# A nanobody interface with endonuclease III

Target, the bacterial DNA repair enzyme endonuclease III: MPRTPLASLKPRGTRTSLRRRAGQILARLYKAYPQARCSLRFTNPLELLVATILSAQCTDERVNQITPALFQQFPAAQDYANAPRPALEEAIRLAGLYRHKARHIQETCAILVNRFQGQVPRTMEELLELPGVGRKTANVILGNAFGLCSGVAVDTHTRRVANRLGLTASDDPLKIEQDMMGLLPRTEWTQITQCAARAPRCSGCPLLDLCPYPRGRSRR

Starting nanobody: QVQLQESGGGLVQAGGSLRLSCAASGRSTSNDFVGWYRQAPGKEREFVATINPRGLTYYADSVKGRFTISRDNAKNTVYLQMNSLKPEDTAVYYCAARIPDTGGRITVGSAKDYWGQGTQVTVSS

Co-folded model of the target and the binder:
Amino acid sequence: MPRTPLASLKPRGTRTSLRRRAGQILARLYKAYPQARCSLRFTNPLELLVATILSAQCTDERVNQITPALFQQFPAAQDYANAPRPALEEAIRLAGLYRHKARHIQETCAILVNRFQGQVPRTMEELLELPGVGRKTANVILGNAFGLCSGVAVDTHTRRVANRLGLTASDDPLKIEQDMMGLLPRTEWTQITQCAARAPRCSGCPLLDLCPYPRGRSRR
Amino acid sequence: QVQLQESGGGLVQAGGSLRLSCAASGRSTSNDFVGWYRQAPGKEREFVATINPRGLTYYADSVKGRFTISRDNAKNTVYLQMNSLKPEDTAVYYCAARIPDTGGRITVGSAKDYWGQGTQVTVSS
Repeated sequence: MPRTPLASLKPRGTRTSLRRRAGQILARLYKAYPQARCSLRFTNPLELLVATILSAQCTDERVNQITPALFQQFPAAQDYANAPRPALEEAIRLAGLYRHKARHIQETCAILVNRFQGQVPRTMEELLELPGVGRKTANVILGNAFGLCSGVAVDTHTRRVANRLGLTASDDPLKIEQDMMGLLPRTEWTQITQCAARAPRCSGCPLLDLCPYPRGRSRR
Repeated sequence: QVQLQESGGGLVQAGGSLRLSCAASGRSTSNDFVGWYRQAPGKEREFVATINPRGLTYYADSVKGRFTISRDNAKNTVYLQMNSLKPEDTAVYYCAARIPDTGGRITVGSAKDYWGQGTQVTVSS
């Protein structure tokens, strides 16, 4: 293979160094969390959509406590859309913000029934039309329910890990997503967010030797 | 158009039982949520119970274990069996069917509720 000619090292070396570093981080996360996958329990795209709406400001463990009974009571989009609001609110009352979430679930499922034949759509553009579905949620659905690697789901864990490890300098989720998509192979975009959710803060972190920041004082 | 007629209300002593019926006419309600709400004097109407097209049942926390909703599709009728009645259960009980609106853009609440006239339940101590 021809040698790379002498070029401005720092701009290209910085980009290449970041990609290499991102690959090392991914490999370390896979080793530390070999069983990491979407922690929300679901058997179909509608279940995942509902679970991700419930997961806003709520632990995945709490959501998984709610959803087995919920999914038995509301198996189809029309069941959510057509139920009296209080019936759904009661079914999810252990979730934080349950009145707001019930409204979003019903609005979303009404759209599914009326525009998408009761099915969760398969494109980012269509998913973003759904109330309670932002880009992060849409990436979770596309990657985990459909196997479509359309982007990196950026939540608070992904933002924390990406910033702490120097993979991005932004607080903007869209910019963070773009930065990570430029550093990781497309096939890894879904998995990285699942592994990042498991990464601890600095104490006990399996990535300490790859972190560019000094230990001692956590910034978040 | 669906028409709903409640029956079975009345006066009962605390600890007693009543069975409410909601007979539907004009269309089958077998594919709809049909349920019960109640309104006590000076209070907002509140959800009691509903049954979905597949026979799954939903209850307000205040009535779980005491009330049972059921459906007889052959008679186009939904029942509310109310046991262990308390004075707090005193209210006008309304049957409601949620039927999808066929005429408009889809929003939350595009299904319309169709209501019966109500039946009084009074629980004395």

The site is a mostly helical surface running from about Q72 to N114 of the target, with loop residues at F74 to A76, A83 and P84. Both chains are numbered sequentially, without an antibody numbering scheme.

All structures and outcomes here come from comparing computed models, and none was measured. Every mutation is in the nanobody, and each variant is built on and compared with the baseline, the best design so far.

## The CDRs across the site

What does F33->V/I106->Y do to the starting design?

Prediction: Computed binding goes down sharply. F33 in CDR1 rests against target N82, A83 and P84, and I106 in CDR3 meets target A110. Valine may be too short or tyrosine too bulky, but the variant cannot be placed reliably, so the cause is uncertain.

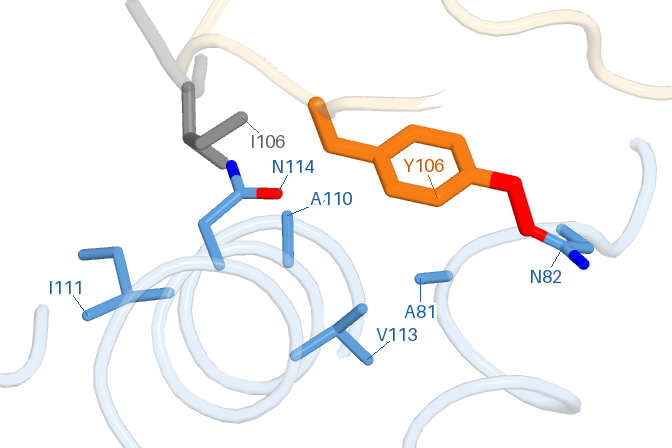
I106->Y near target N82, A110, V113 and N114, with the old side chain gray, the new one orange and target residues blue. Dashes in these pictures mark polar contacts in a single prediction; the text goes by what most predictions agree on, which may be fewer bonds.

How does Y58->A/I106->T fare?

Prediction: It is expected to reduce affinity greatly. Y58 in CDR2 lies against target Q73, F74 and A87 and hydrogen-bonds to the Q73 backbone. No dependable binding mode emerges, perhaps because both mutations remove nonpolar surface.

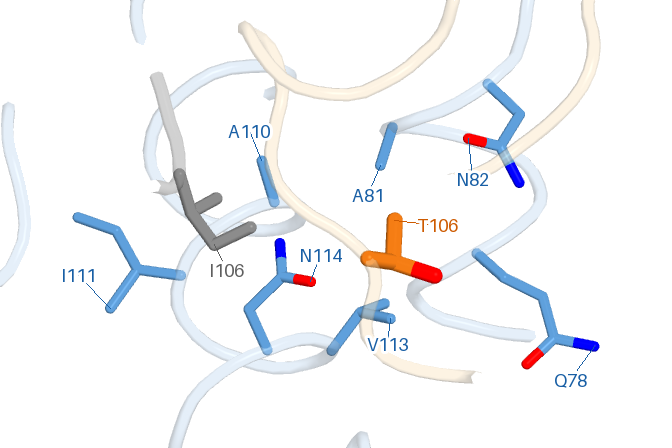
I106->T near target A110, V113 and N114, with the variant laid onto the earlier pose.

What follows from Y58->D/R98->Y?

Prediction: Computed binding drops steeply. R98 in CDR3 hydrogen-bonds to the backbone of target N82 and leans on P84. The new contacts are unresolved, but tyrosine lacks arginine's flexible reach, and aspartate would bring charge to a largely nonpolar patch.

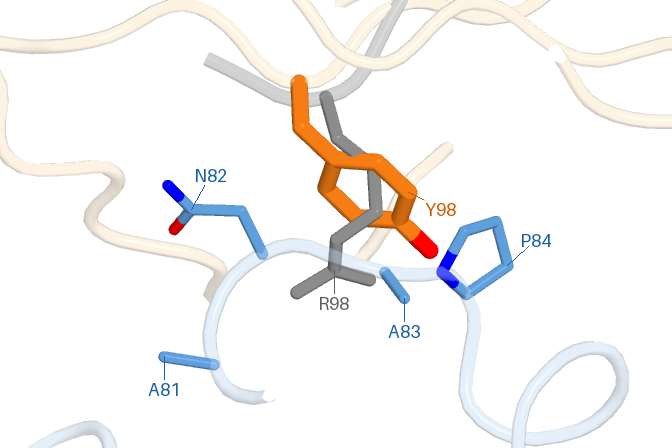
R98->Y near target N82, A83 and P84, with the variant laid onto the earlier pose.

What about T57->N/R98->W?

Prediction: This pair is predicted to diminish binding severely. T57 in CDR2 makes a backbone hydrogen bond to target Q73. The variant has no trustworthy placement, and rigid tryptophan may be unable to copy arginine's bond to the target loop.

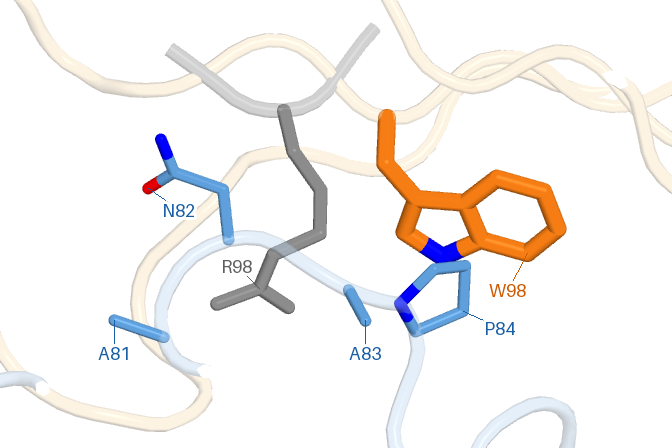
R98->W beside target N82, A83 and P84.

How does T50->Y/V108->R compare with the baseline?

Prediction: Expected affinity is far lower. T50 in CDR2 touches target P84, and V108 in CDR3 touches target E107. Arginine could in principle pair with that glutamate, but no reliable complex shows it. Either larger side chain might crowd the interface.

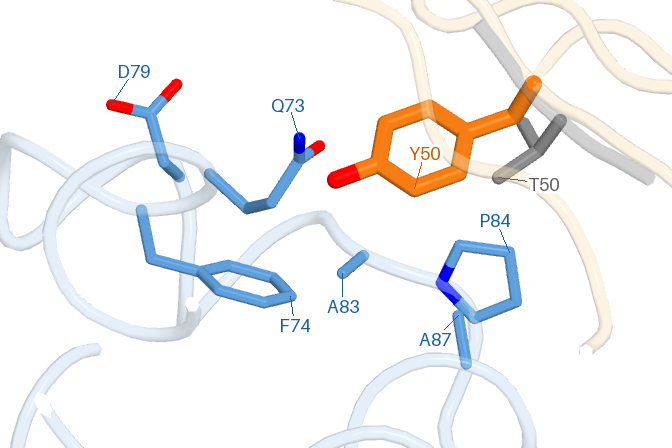
T50->Y among target F74, A83, P84 and A87.

What is the effect of R54->V/P100->T?

Prediction: Computed binding goes down by a wide margin. R54 in CDR2 contacts target P75 and forms a salt bridge with D79, while P100 in CDR3 sits against target N82. The new arrangement is uncertain, though valine cannot form a salt bridge and losing proline may loosen CDR3.

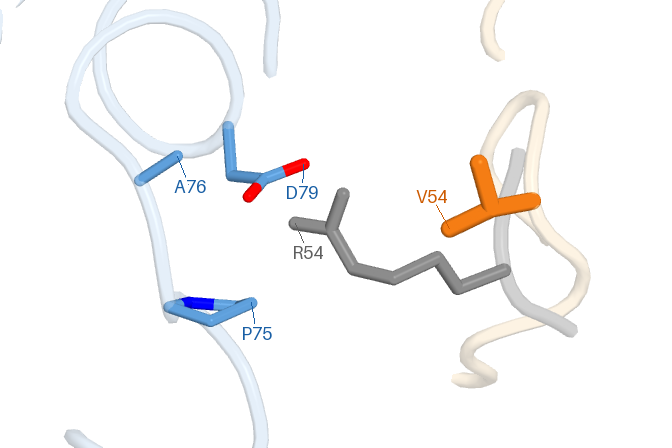
R54->V beside target P75, A76 and D79.

What happens with T57->Y/Y58->S?

Prediction: It is expected to reduce affinity, though less drastically than the preceding variants. Both original residues engage target Q73. Serine probably covers less of the surface around target F74 and A87, but the model is too unsure to confirm this.

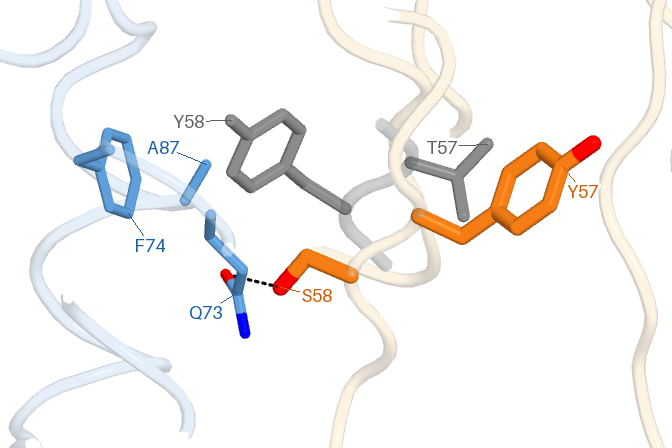
T57->Y/Y58->S beside target Q73, F74 and A87.

How does F33->S/T57->N turn out?

Prediction: It is predicted to diminish binding greatly. Small, polar serine would leave much of target N82 to P84 uncovered. With no settled complex, and with N57 never tested alone, the blame cannot be assigned.

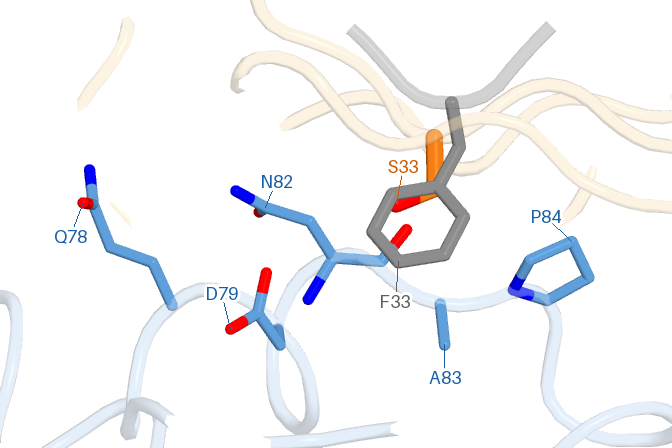
F33->S near target D79, N82, A83 and P84.

What does T29->L/F33->Y do?

Prediction: Computed binding falls sharply. T29 in CDR1 has no lasting target contact, and tyrosine keeps the ring at position 33. The variant cannot be positioned with confidence, and the contacts do not explain the loss. The starting design remains the baseline.

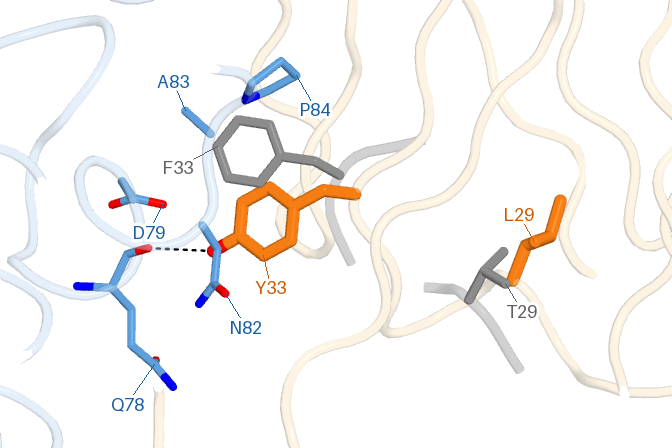
T29->L/F33->Y with target D79, N82, A83 and P84.

## CDR2 and CDR3 at the flanking helices

What comes of Y58->I/I106->L?

Prediction: Computed binding goes up greatly, and this variant becomes the baseline. I58 gives up tyrosine's hydrogen bond but keeps contact with target Q73, F74 and A87 and adds E90. L106 still meets target A110, now also reaches N82 and V113, and makes a backbone hydrogen bond to N114.

Elsewhere, framework F47 gains contact with target E90, and R98 adds a hydrogen bond to the backbone of target A83. The aliphatic replacements may let the whole nanobody sit more snugly, though neither can be credited alone.

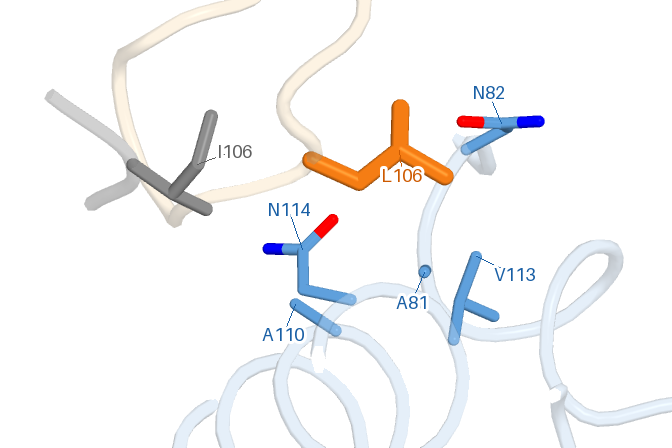
I106->L near target N82, A110, V113 and N114, with the old binder laid onto the new pose.

## Around the target loops at F74 and P84

With I58 and L106 carried forward, how does F33->L/L56->I fare?

Prediction: It is expected to reduce affinity strongly. L56 in CDR2 lies against target Q73, and F33 covers target N82 to P84. Both replacements are hydrophobic, yet no convincing complex forms, suggesting that shape matters at one or both positions.

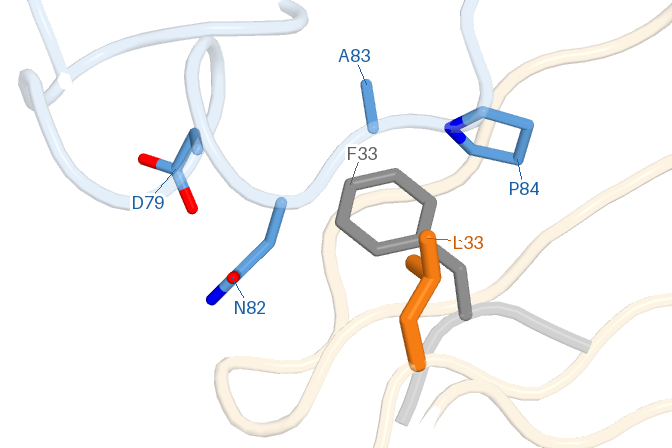
F33->L near target D79, N82, A83 and P84.

What is the outcome of F33->P/R98->M?

Prediction: Computed binding goes far down. Both original side chains hold the loop around target P84. The variant's placement is unreliable, but proline offers no aromatic face, and methionine cannot donate arginine's hydrogen bonds to the N82 and A83 backbone.

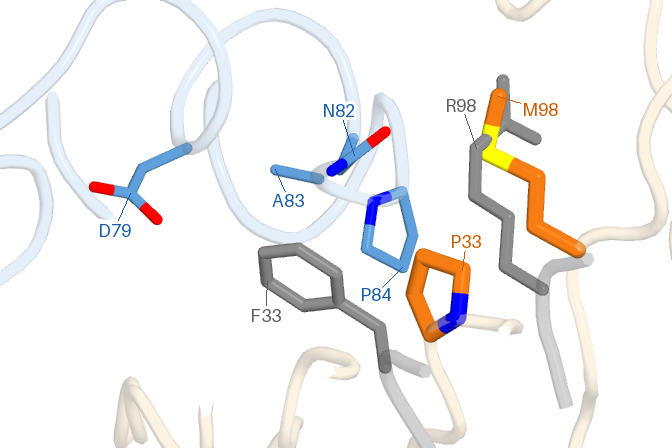
F33->P/R98->M beside target N82, A83 and P84.

What about F33->Y/L56->P?

Prediction: This pair is predicted to boost binding, and both mutations enter the baseline. Y33 keeps the ring contacts with target N82 to P84 and adds a hydrogen bond to the D79 backbone. P56 touches target Q72 as well as Q73 and may stiffen CDR2.

Framework Y37 now meets target P86 and R54 rests against target D79, while I58 loses target A87. Since Y33 fares badly alongside L29, its effect may depend on context, or the partner mutations may drive both results.

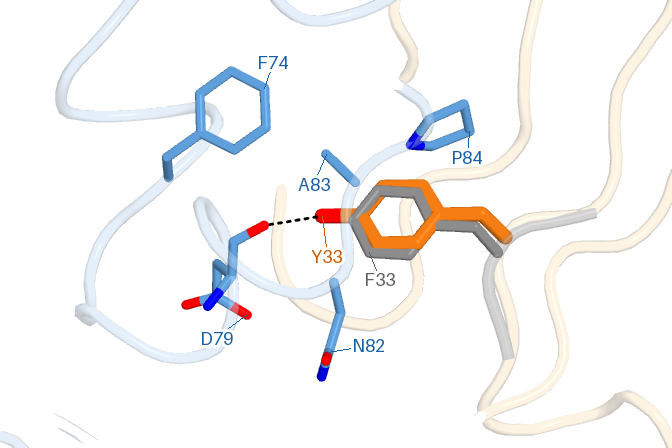
F33->Y among target F74, D79, N82 and P84.

How does N52->D/R98->G compare?

Prediction: Expected affinity falls steeply. In the baseline, N52 in CDR2 and R98 hydrogen-bond to the target backbone at Q73 and N82, respectively. The new geometry is uncertain, but neither aspartate nor glycine supplies a side-chain donor, which may explain the drop.

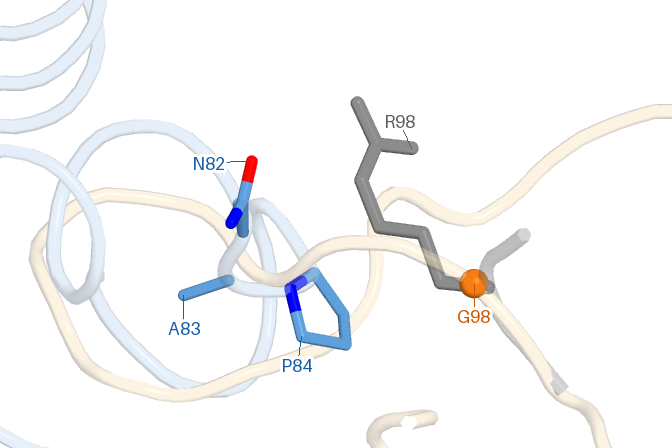
R98->G near target N82, A83 and P84, with the variant laid onto the earlier pose.

What does Y33->G/I58->N do?

Prediction: Computed binding goes down heavily. G33 only grazes target N82, losing the ring contacts and the bond to D79. N58 merely brushes target Q73, where isoleucine covers Q73 and F74. The nanobody shifts, F47 leaves target P86 and A87, and the R54 salt bridge breaks. Bulk at one or both positions probably keeps the other contacts aligned.

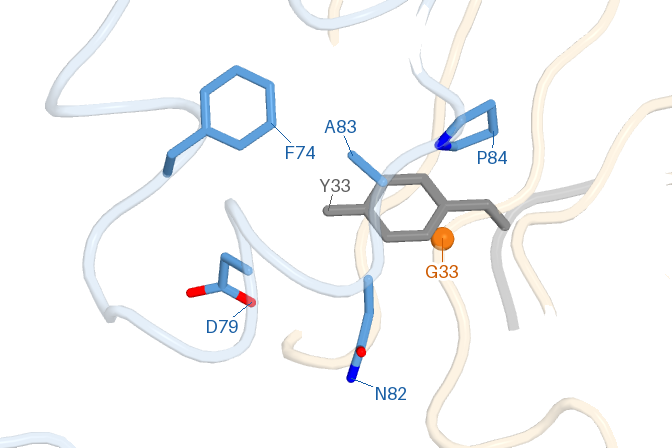
Y33->G among target F74, D79, N82 and P84.

What happens with Y33->F/N52->T?

Prediction: It is expected to enhance affinity and becomes the baseline. F33 loses the hydrogen bond to target D79 but contacts F74 along with N82 to P84. T52 trades asparagine's bond to target Q73 for a faint touch.

Nearby, R54 regains target P75, T57 its backbone bond to target Q73, and I58 target A87. A better seating of CDR2 may outweigh the lost bonds, although the two mutations cannot be separated.

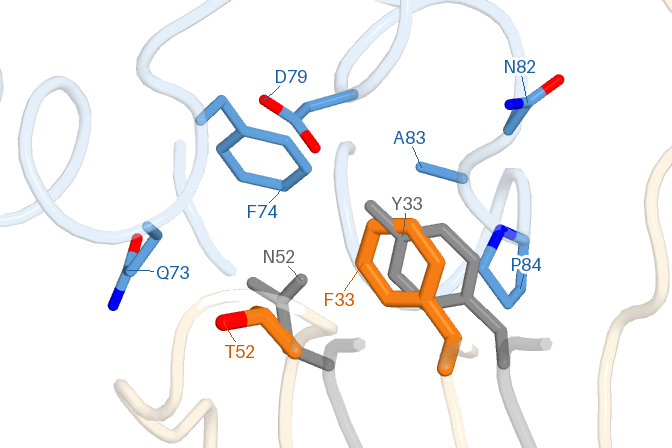
Y33->F/N52->T near target Q73, F74, D79 and P84.

## The whole interface

The best design overall carries N52->T/L56->P/Y58->I/I106->L, with position 33 back at phenylalanine. Its interface is modelled confidently, and its predicted binding is far stronger than that of the start.

Final nanobody: QVQLQESGGGLVQAGGSLRLSCAASGRSTSNDFVGWYRQAPGKEREFVATITPRGPTIYADSVKGRFTISRDNAKNTVYLQMNSLKPEDTAVYYCAARIPDTGGRLTVGSAKDYWGQGTQVTVSS

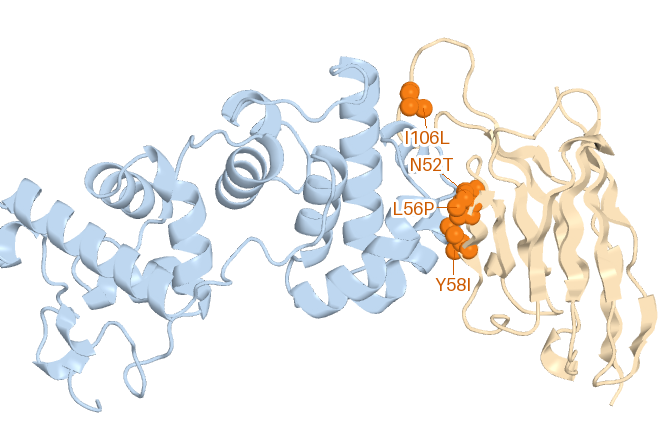
The final complex, with the target pale blue, the nanobody pale orange and side chains that differ from the start as orange spheres.

At the center, the predictions favor an aromatic ring at nanobody position 33 over target N82 to P84, with R98 donating hydrogen bonds to the backbone there. On the flanks they favor medium-sized aliphatic side chains: I58 against target F74, A87 and E90, and L106 against target A81 and V113.

In CDR2, the preferred combination has a compact T52, P56 beside target Q72 and Q73, and a positive R54 paired with target D79. The framework adds Y37 and F47 around target P86 and a salt bridge from D61 to target R93.

Because the mutations come in pairs, the cautions are tentative. The predictions disfavor nonaromatic residues at 33, replacing R98, small or polar residues at 58, and tyrosine or threonine at 106. They also weigh against enlarging T50 and V108 together, or giving up both R54 and P100.